The target was a carboxyltransferase domain-containing protein from Hyphomonas, possibly a single domain of it, with this sequence: MSNAAITSCGDDALRFDMPERAIRLARARQLQASGDWIEVVPGRRDITVQFNPHIDTPQSARARLSNTMSKALPSEARSMQHVRLPVHFGGDNGPDLAGIAHSLDLSQSDLIAQLTAQPLDVDMLGFTPGFAYMSGLSERLEIPRLSQPRQQVPPGSVGLITGQCGLYALAGPGGWPLIGRTDVSLFDASADDPFKLQPGMQVQLVDADES

The starting design was a 74-residue minibinder: GEERRESVARKIRRAIRKLREARAERSGDRRKVLSAIIREQRVAIAEIEDGNEEVADNDQDEIDVAGDFEVPDF

All structures and outcomes here were computed, and no measurement of affinity backs them.

The site combined exposed hydrophobic surface with polar edges. The binder's second helix ran from target Phe187, Pro194 and Phe195 toward target Val41 and Arg44, while its third helix faced target Tyr133, Arg145, Pro173 and Trp176. Both helices met the target segment from Met124 to Gly130, which includes Phe127. Every mutation below was made in the binder, and each variant was built on and compared with the current lead, initially the starting design.

Isoleucine in place of Gln41 was predicted to destabilize the complex greatly. Glutamine had rested against target Phe127 and hydrogen-bonded to its backbone. Isoleucine, whose side chain cannot make that bond, only grazed the residue. The binder shifted and its Glu40 lost a hydrogen bond to target Gly130, suggesting that Gln41 helped position the second helix.

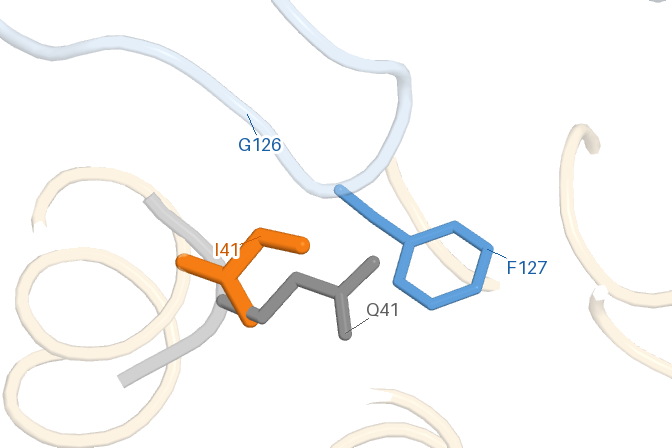
Isoleucine in place of Gln41 beside target Gly126 and Phe127, with the old side chain gray, the new one orange and target residues blue. Dashes in these pictures mark polar contacts in a single prediction; some don't hold up in repeat predictions, and the text doesn't count them.

With asparagine in place of Val33, predicted binding was sharply reduced. Valine, on the second helix, had nestled among target Phe187, Ala189 and Pro194. The variant could not be placed reliably, plausibly because this nonpolar patch offers an amide little in exchange for the water it gives up.

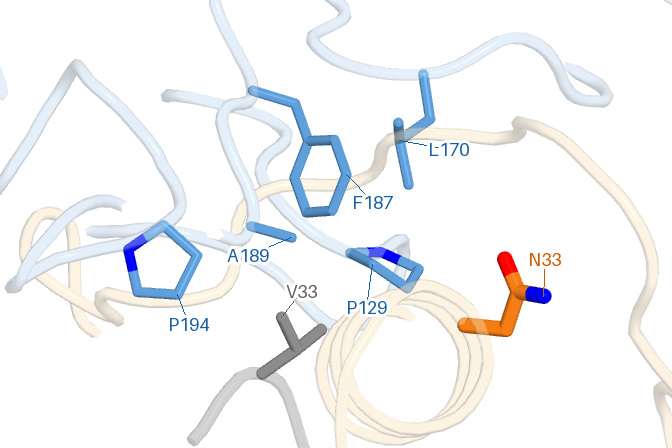
Asparagine in place of Val33, overlaid on the earlier pose near target Phe187, Ala189 and Pro194.

Methionine in place of Ala66 was predicted to stabilize the complex greatly, and this variant became the current lead. Alanine, on the third helix, had made no lasting contact, whereas methionine reached target Pro173. Its long, flexible side chain probably covered nonpolar surface that a methyl group left exposed.

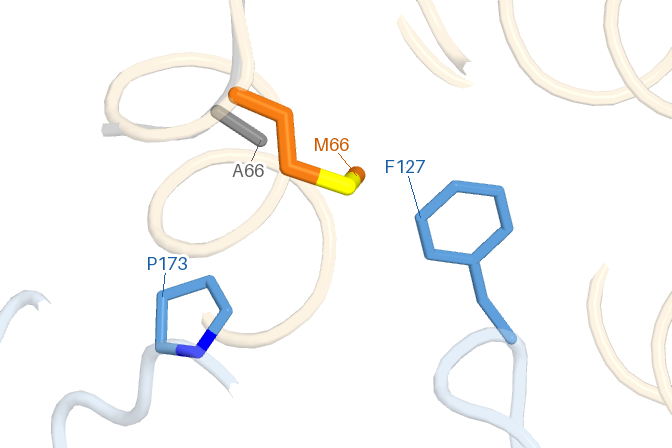
Methionine in place of Ala66, with target Phe127 and Pro173.

Glutamate in place of Arg30, together with glutamine in place of Glu62, left predicted binding essentially unchanged, and neither was kept. Position 30 had no persistent target contact with either charge. On the third helix, Gln62 preserved the hydrogen bond to target Thr128 and contact with Pro173, but no longer lay against Phe127. Binder Glu54 also lost its contacts with target Arg145 and Ile161.

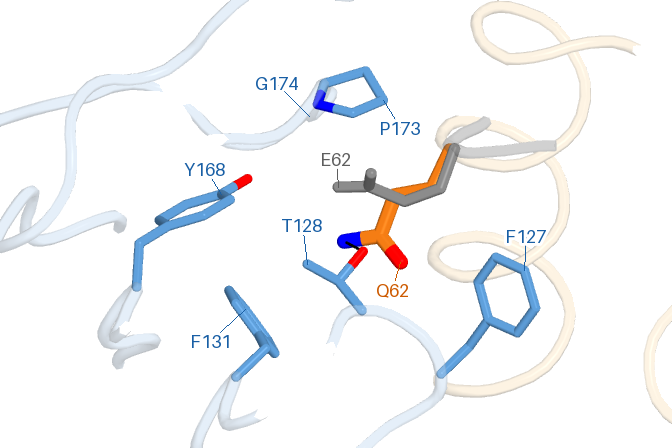
Glutamine in place of Glu62, with target Phe127, Thr128, Phe131 and Pro173.

On its own, glutamine in place of Glu62 reduced predicted binding. It again gave up contact with target Phe127, although it hydrogen-bonded to both the side chain and backbone of Thr128 and stayed against Pro173. The comparison suggests that binder Glu30 had offset this cost in the preceding variant, for reasons the contacts did not reveal.

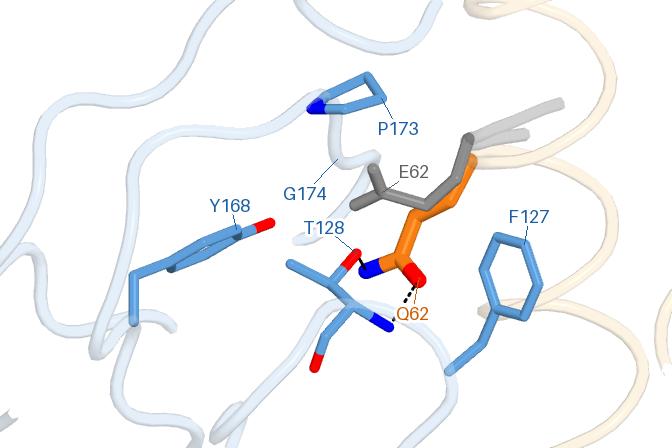
Glutamine in place of Glu62, with target Phe127, Thr128, Tyr168 and Pro173.

Aspartate in place of Asn58 was predicted to destabilize the complex severely. From the third helix, asparagine had hydrogen-bonded to target Tyr133 and Trp176; with aspartate, no dependable binding mode emerged. The two are nearly the same shape, so the likely problem was burying a charge or losing the amide's hydrogen-bond donor.

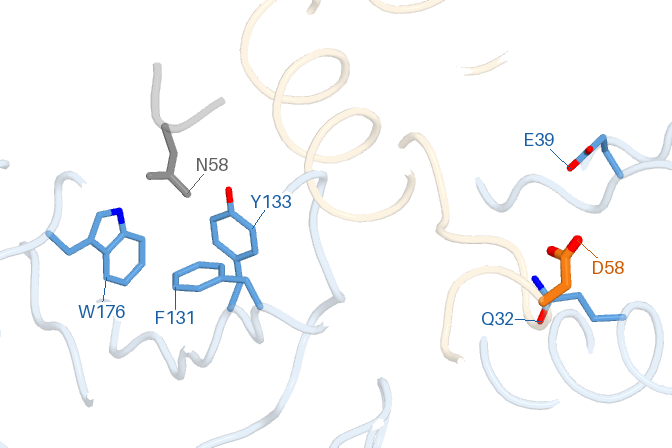
Aspartate in place of Asn58, overlaid on the earlier pose, with target Phe131, Tyr133 and Trp176.

Combining glutamine in place of Glu40 with aspartate in place of Asn58 greatly reduced predicted binding. The binder moved, and position 40 exchanged target Leu125, Phe195 and the Gly130 backbone for Leu170 and the Ala171 backbone. Asp58 found no stable partner. Since aspartate had already been very costly alone, the glutamine's own effect remained unknown.

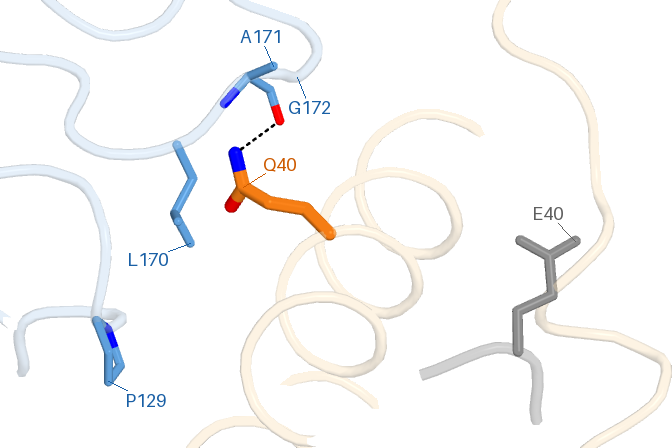
Glutamine in place of Glu40, with the old binder overlaid on the new pose near target Pro129, Leu170 and Ala171.

A variant with phenylalanine in place of Gly51 and glutamate in place of Val55 was predicted to destabilize the complex strongly. It yielded no trustworthy arrangement on the target. Gly51 had sat in a loop without lasting target contact, while Val55, on the third helix, had touched target Met124 and Tyr133. A charge may have been unwelcome there, or losing glycine may have strained the turn.

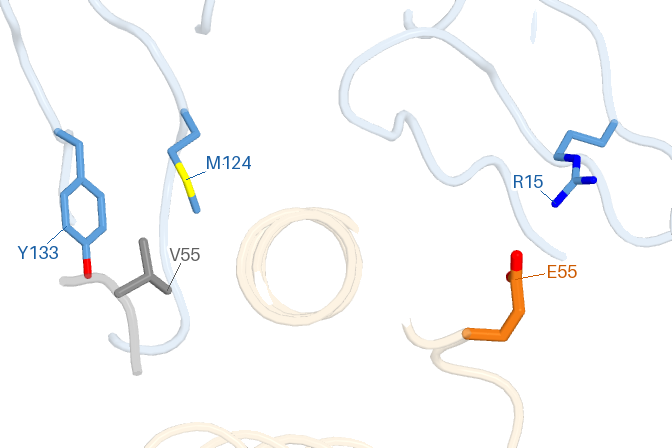
Glutamate in place of Val55, overlaid on the earlier pose, with target Arg15, Met124 and Tyr133.

With arginine in place of Asp57 and proline in place of Asp59, predicted binding was heavily reduced. Asp57 had formed a salt bridge with target Arg145, and arginine brought like charges together instead. Asp59 had leaned on target Phe127, which proline merely brushed. Both charge repulsion and proline's disruption of the third helix could have contributed.

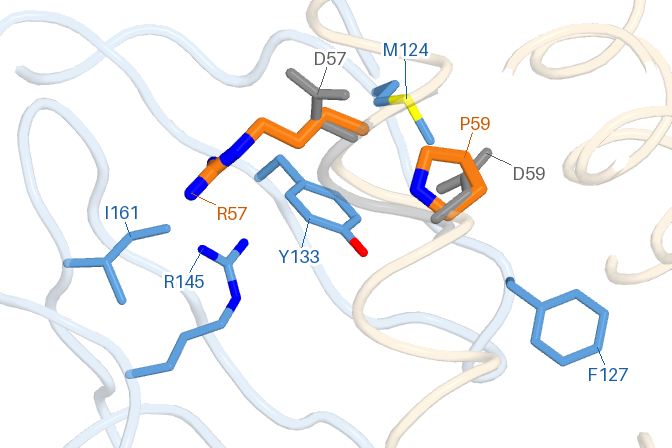
Arginine in place of Asp57 and proline in place of Asp59, with the old binder overlaid on the new pose near target Phe127 and Arg145.

Glutamine in place of Val43 was predicted to destabilize the complex substantially. Valine had seated the second helix against target Met124, and the variant's placement was too uncertain to assign contacts. A longer, polar side chain presumably fitted this hydrophobic spot poorly.

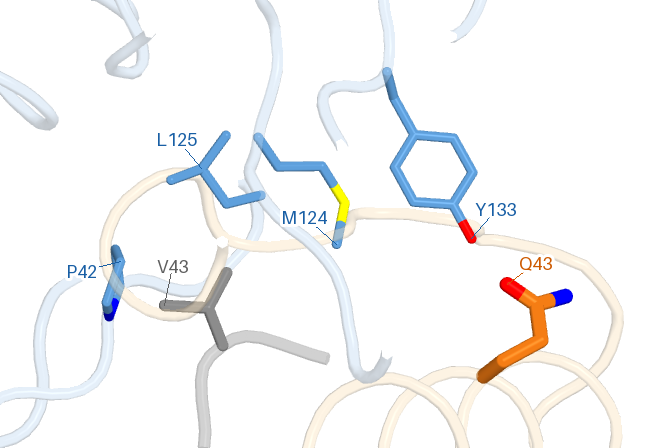
Glutamine in place of Val43, overlaid on the earlier pose near target Pro42, Met124 and Leu125.

Leucine in place of both Asp29 and Asp57 sharply reduced predicted binding. Leu29, early in the second helix, kept contact with target Ser190 but lost Ala189, and binder Lys32 lost its hydrogen bond to the target Ala191 backbone. Leu57 still touched target Arg145 but could not pair with its charge. Either mutation might have been responsible.

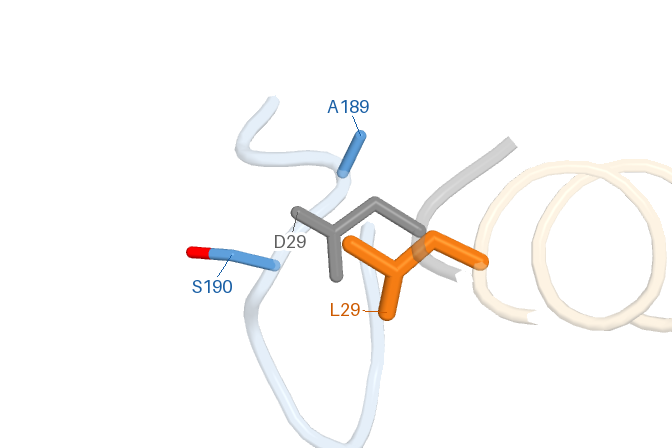
Leucine in place of Asp29, with target Ala189 and Ser190.

With serine in place of Val55, predicted binding was greatly reduced. Valine had covered target Met124 and Tyr133, whereas serine hardly reached Met124. This single mutation pointed to a need for nonpolar bulk at position 55, consistent with the earlier glutamate variant.

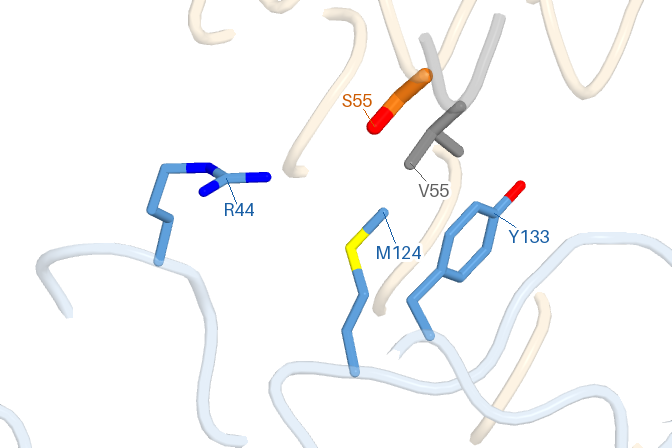
Serine in place of Val55, with target Arg44, Met124 and Tyr133.

Tyrosine in place of Asp59, paired with glutamine in place of Glu62, improved predicted binding, and both joined Met66 in the current lead. Tyrosine retained contact with target Phe127 and added a hydrogen bond to its backbone, as suits an aromatic ring tipped with a hydroxyl. Gln62 lay against target Phe127 and Pro173 but lost the bond to Thr128. Because glutamine alone had been unfavorable, tyrosine probably drove the gain, though it was never tried without Gln62.

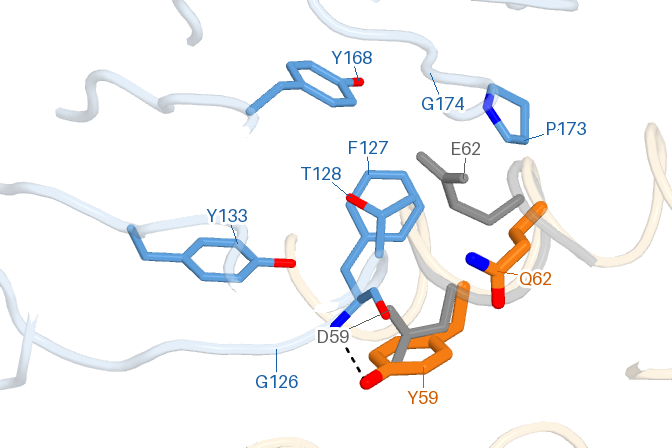
Tyrosine in place of Asp59 and glutamine in place of Glu62, with target Phe127, Thr128 and Pro173.

Lysine in place of Arg39 and asparagine in place of Glu47, both on the second helix, left predicted binding about the same and were not retained. Position 39 moved from target Gln32 to target Glu39. Asn47 stayed against target Met124 but lost glutamate's salt bridge to target Arg21, so that bridge appeared dispensable or was compensated.

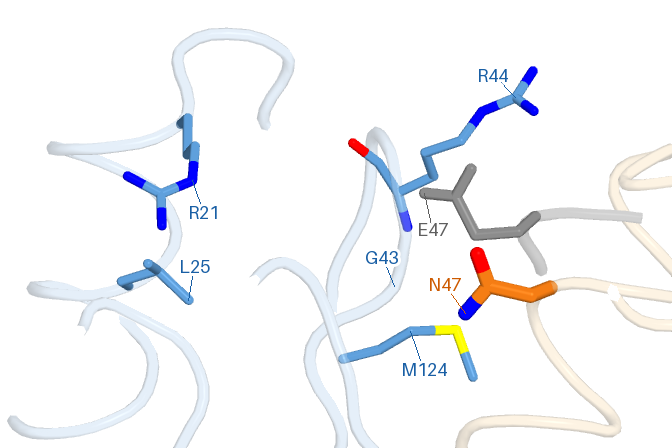
Asparagine in place of Glu47, with target Arg21, Arg44 and Met124.

Asparagine in place of Glu40, with tyrosine in place of Glu49, was predicted to destabilize the complex greatly. The shorter Asn40 kept target Leu125 and the hydrogen bond to the Gly130 backbone but no longer reached Phe195. Farther along the second helix, Tyr49 lost glutamate's faint contact with target Arg44. Reach or charge at position 40 may have mattered, but the mutations were not separated.

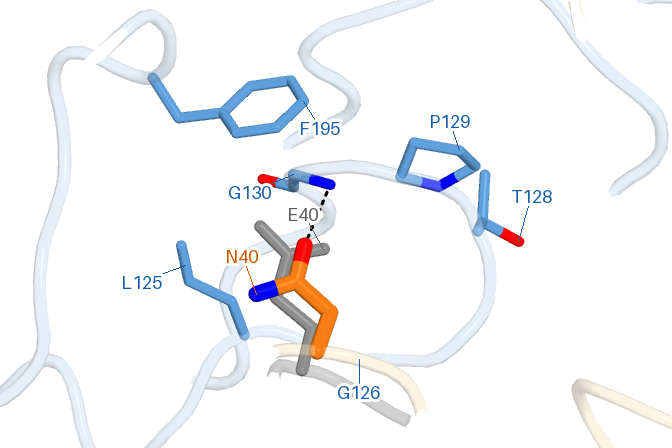
Asparagine in place of Glu40, with target Leu125, Gly130 and Phe195.

With phenylalanine in place of Glu40 and isoleucine in place of Val55, predicted binding was reduced. Phe40 spread across target Leu125, Gly126, Pro129, Gly130 and Phe195 but could not hydrogen-bond to Gly130, while Ile55 kept valine's partners. Binder Lys32 also lost its bonds to the backbone of target Ala189 and Ser190. The added nonpolar contact may not have repaid these polar losses, although a cost from isoleucine could not be excluded.

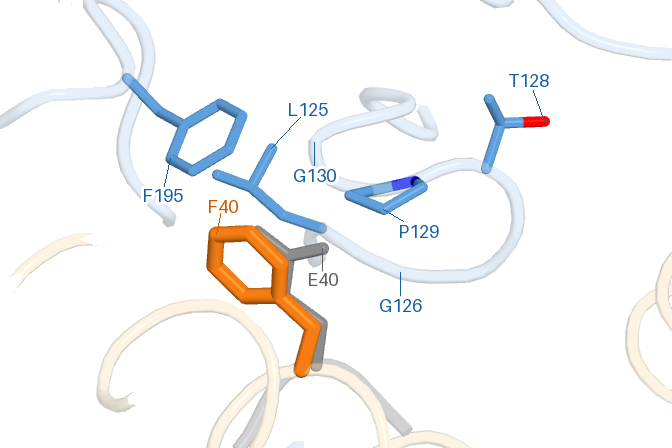
Phenylalanine in place of Glu40, with target Leu125, Pro129, Gly130 and Phe195.

Alanine in place of Val33 plus isoleucine in place of Val65 made no appreciable difference to predicted binding, and the current lead stood. Ala33 still met target Phe187 and Pro194, though not Ala189. On the third helix, Ile65 retained target Pro149, Gln151 and Pro173. Both positions seemed to accept a nonpolar residue of another size, unless opposing effects cancelled.

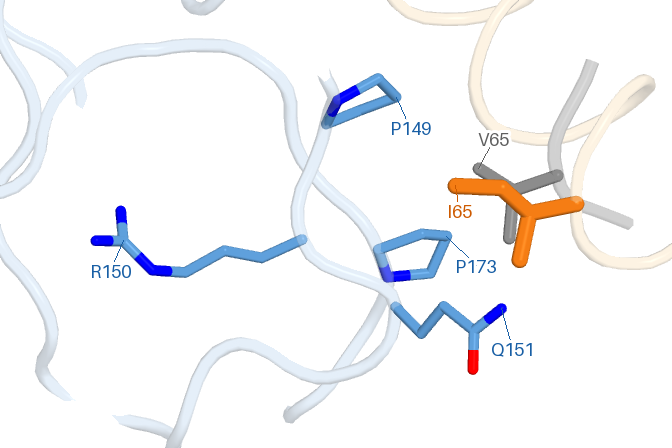
Isoleucine in place of Val65, with target Pro149, Gln151 and Pro173.

With glutamate in place of Arg39, predicted binding was effectively unchanged, so arginine stayed. Arginine had rested against target Gln32, and glutamate hydrogen-bonded to it. A neutral amide can partner either charge, which may explain the tolerance.

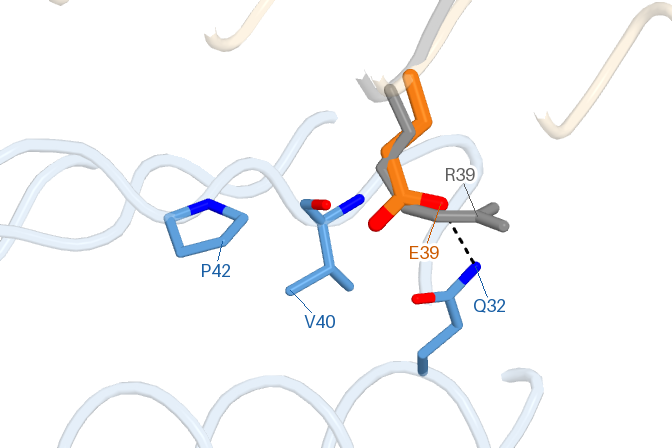
Glutamate in place of Arg39, with target Gln32, Val40 and Pro42.

The best design overall carried tyrosine in place of Asp59, glutamine in place of Glu62 and methionine in place of Ala66. Its interface was modelled with confidence, and predicted binding was greatly improved over the start.

Its sequence was: GEERRESVARKIRRAIRKLREARAERSGDRRKVLSAIIREQRVAIAEIEDGNEEVADNYQDQIDVMGDFEVPDF

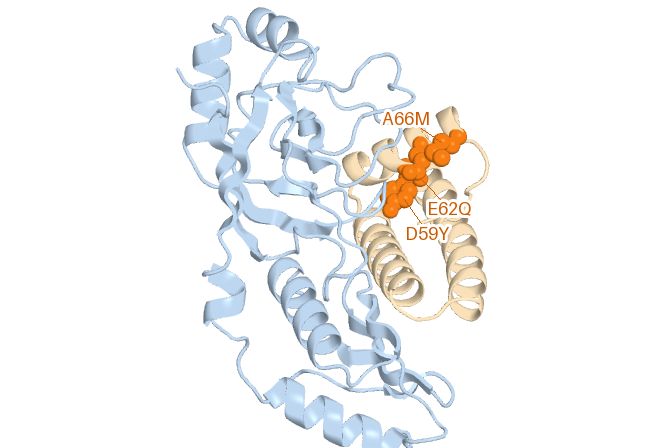
The whole final complex, with the target pale blue, the binder pale orange and side chains that differ from the start as orange spheres.

For this target, the predictions favored nonpolar side chains on its hydrophobic patches: valines at binder positions 43 and 55 against target Met124, a small hydrophobic residue at 33 against target Phe187 and Pro194, and methionine at 66 to reach target Pro173. They also favored well-placed hydrogen bonds, between binder Asn58 and target Tyr133 and Trp176, and between binder Glu40 and the target Gly130 backbone. Near target Phe127, binder Tyr59 was favored alongside Gln62, and Gln41 was much preferred to isoleucine, although its direct contact was absent from the final model. Keeping binder Asp57 opposite target Arg145 looked prudent, though that evidence, like that for Glu40, came only from paired mutations.

Binder position 39 accepted either charge, and 47 and 65 appeared to allow some change. The predictions argued against polar side chains at 33, 43 and 55 and against aspartate at 58. Less directly, they disfavored replacing Glu40, putting proline in the third helix, or setting a positive charge against target Arg145.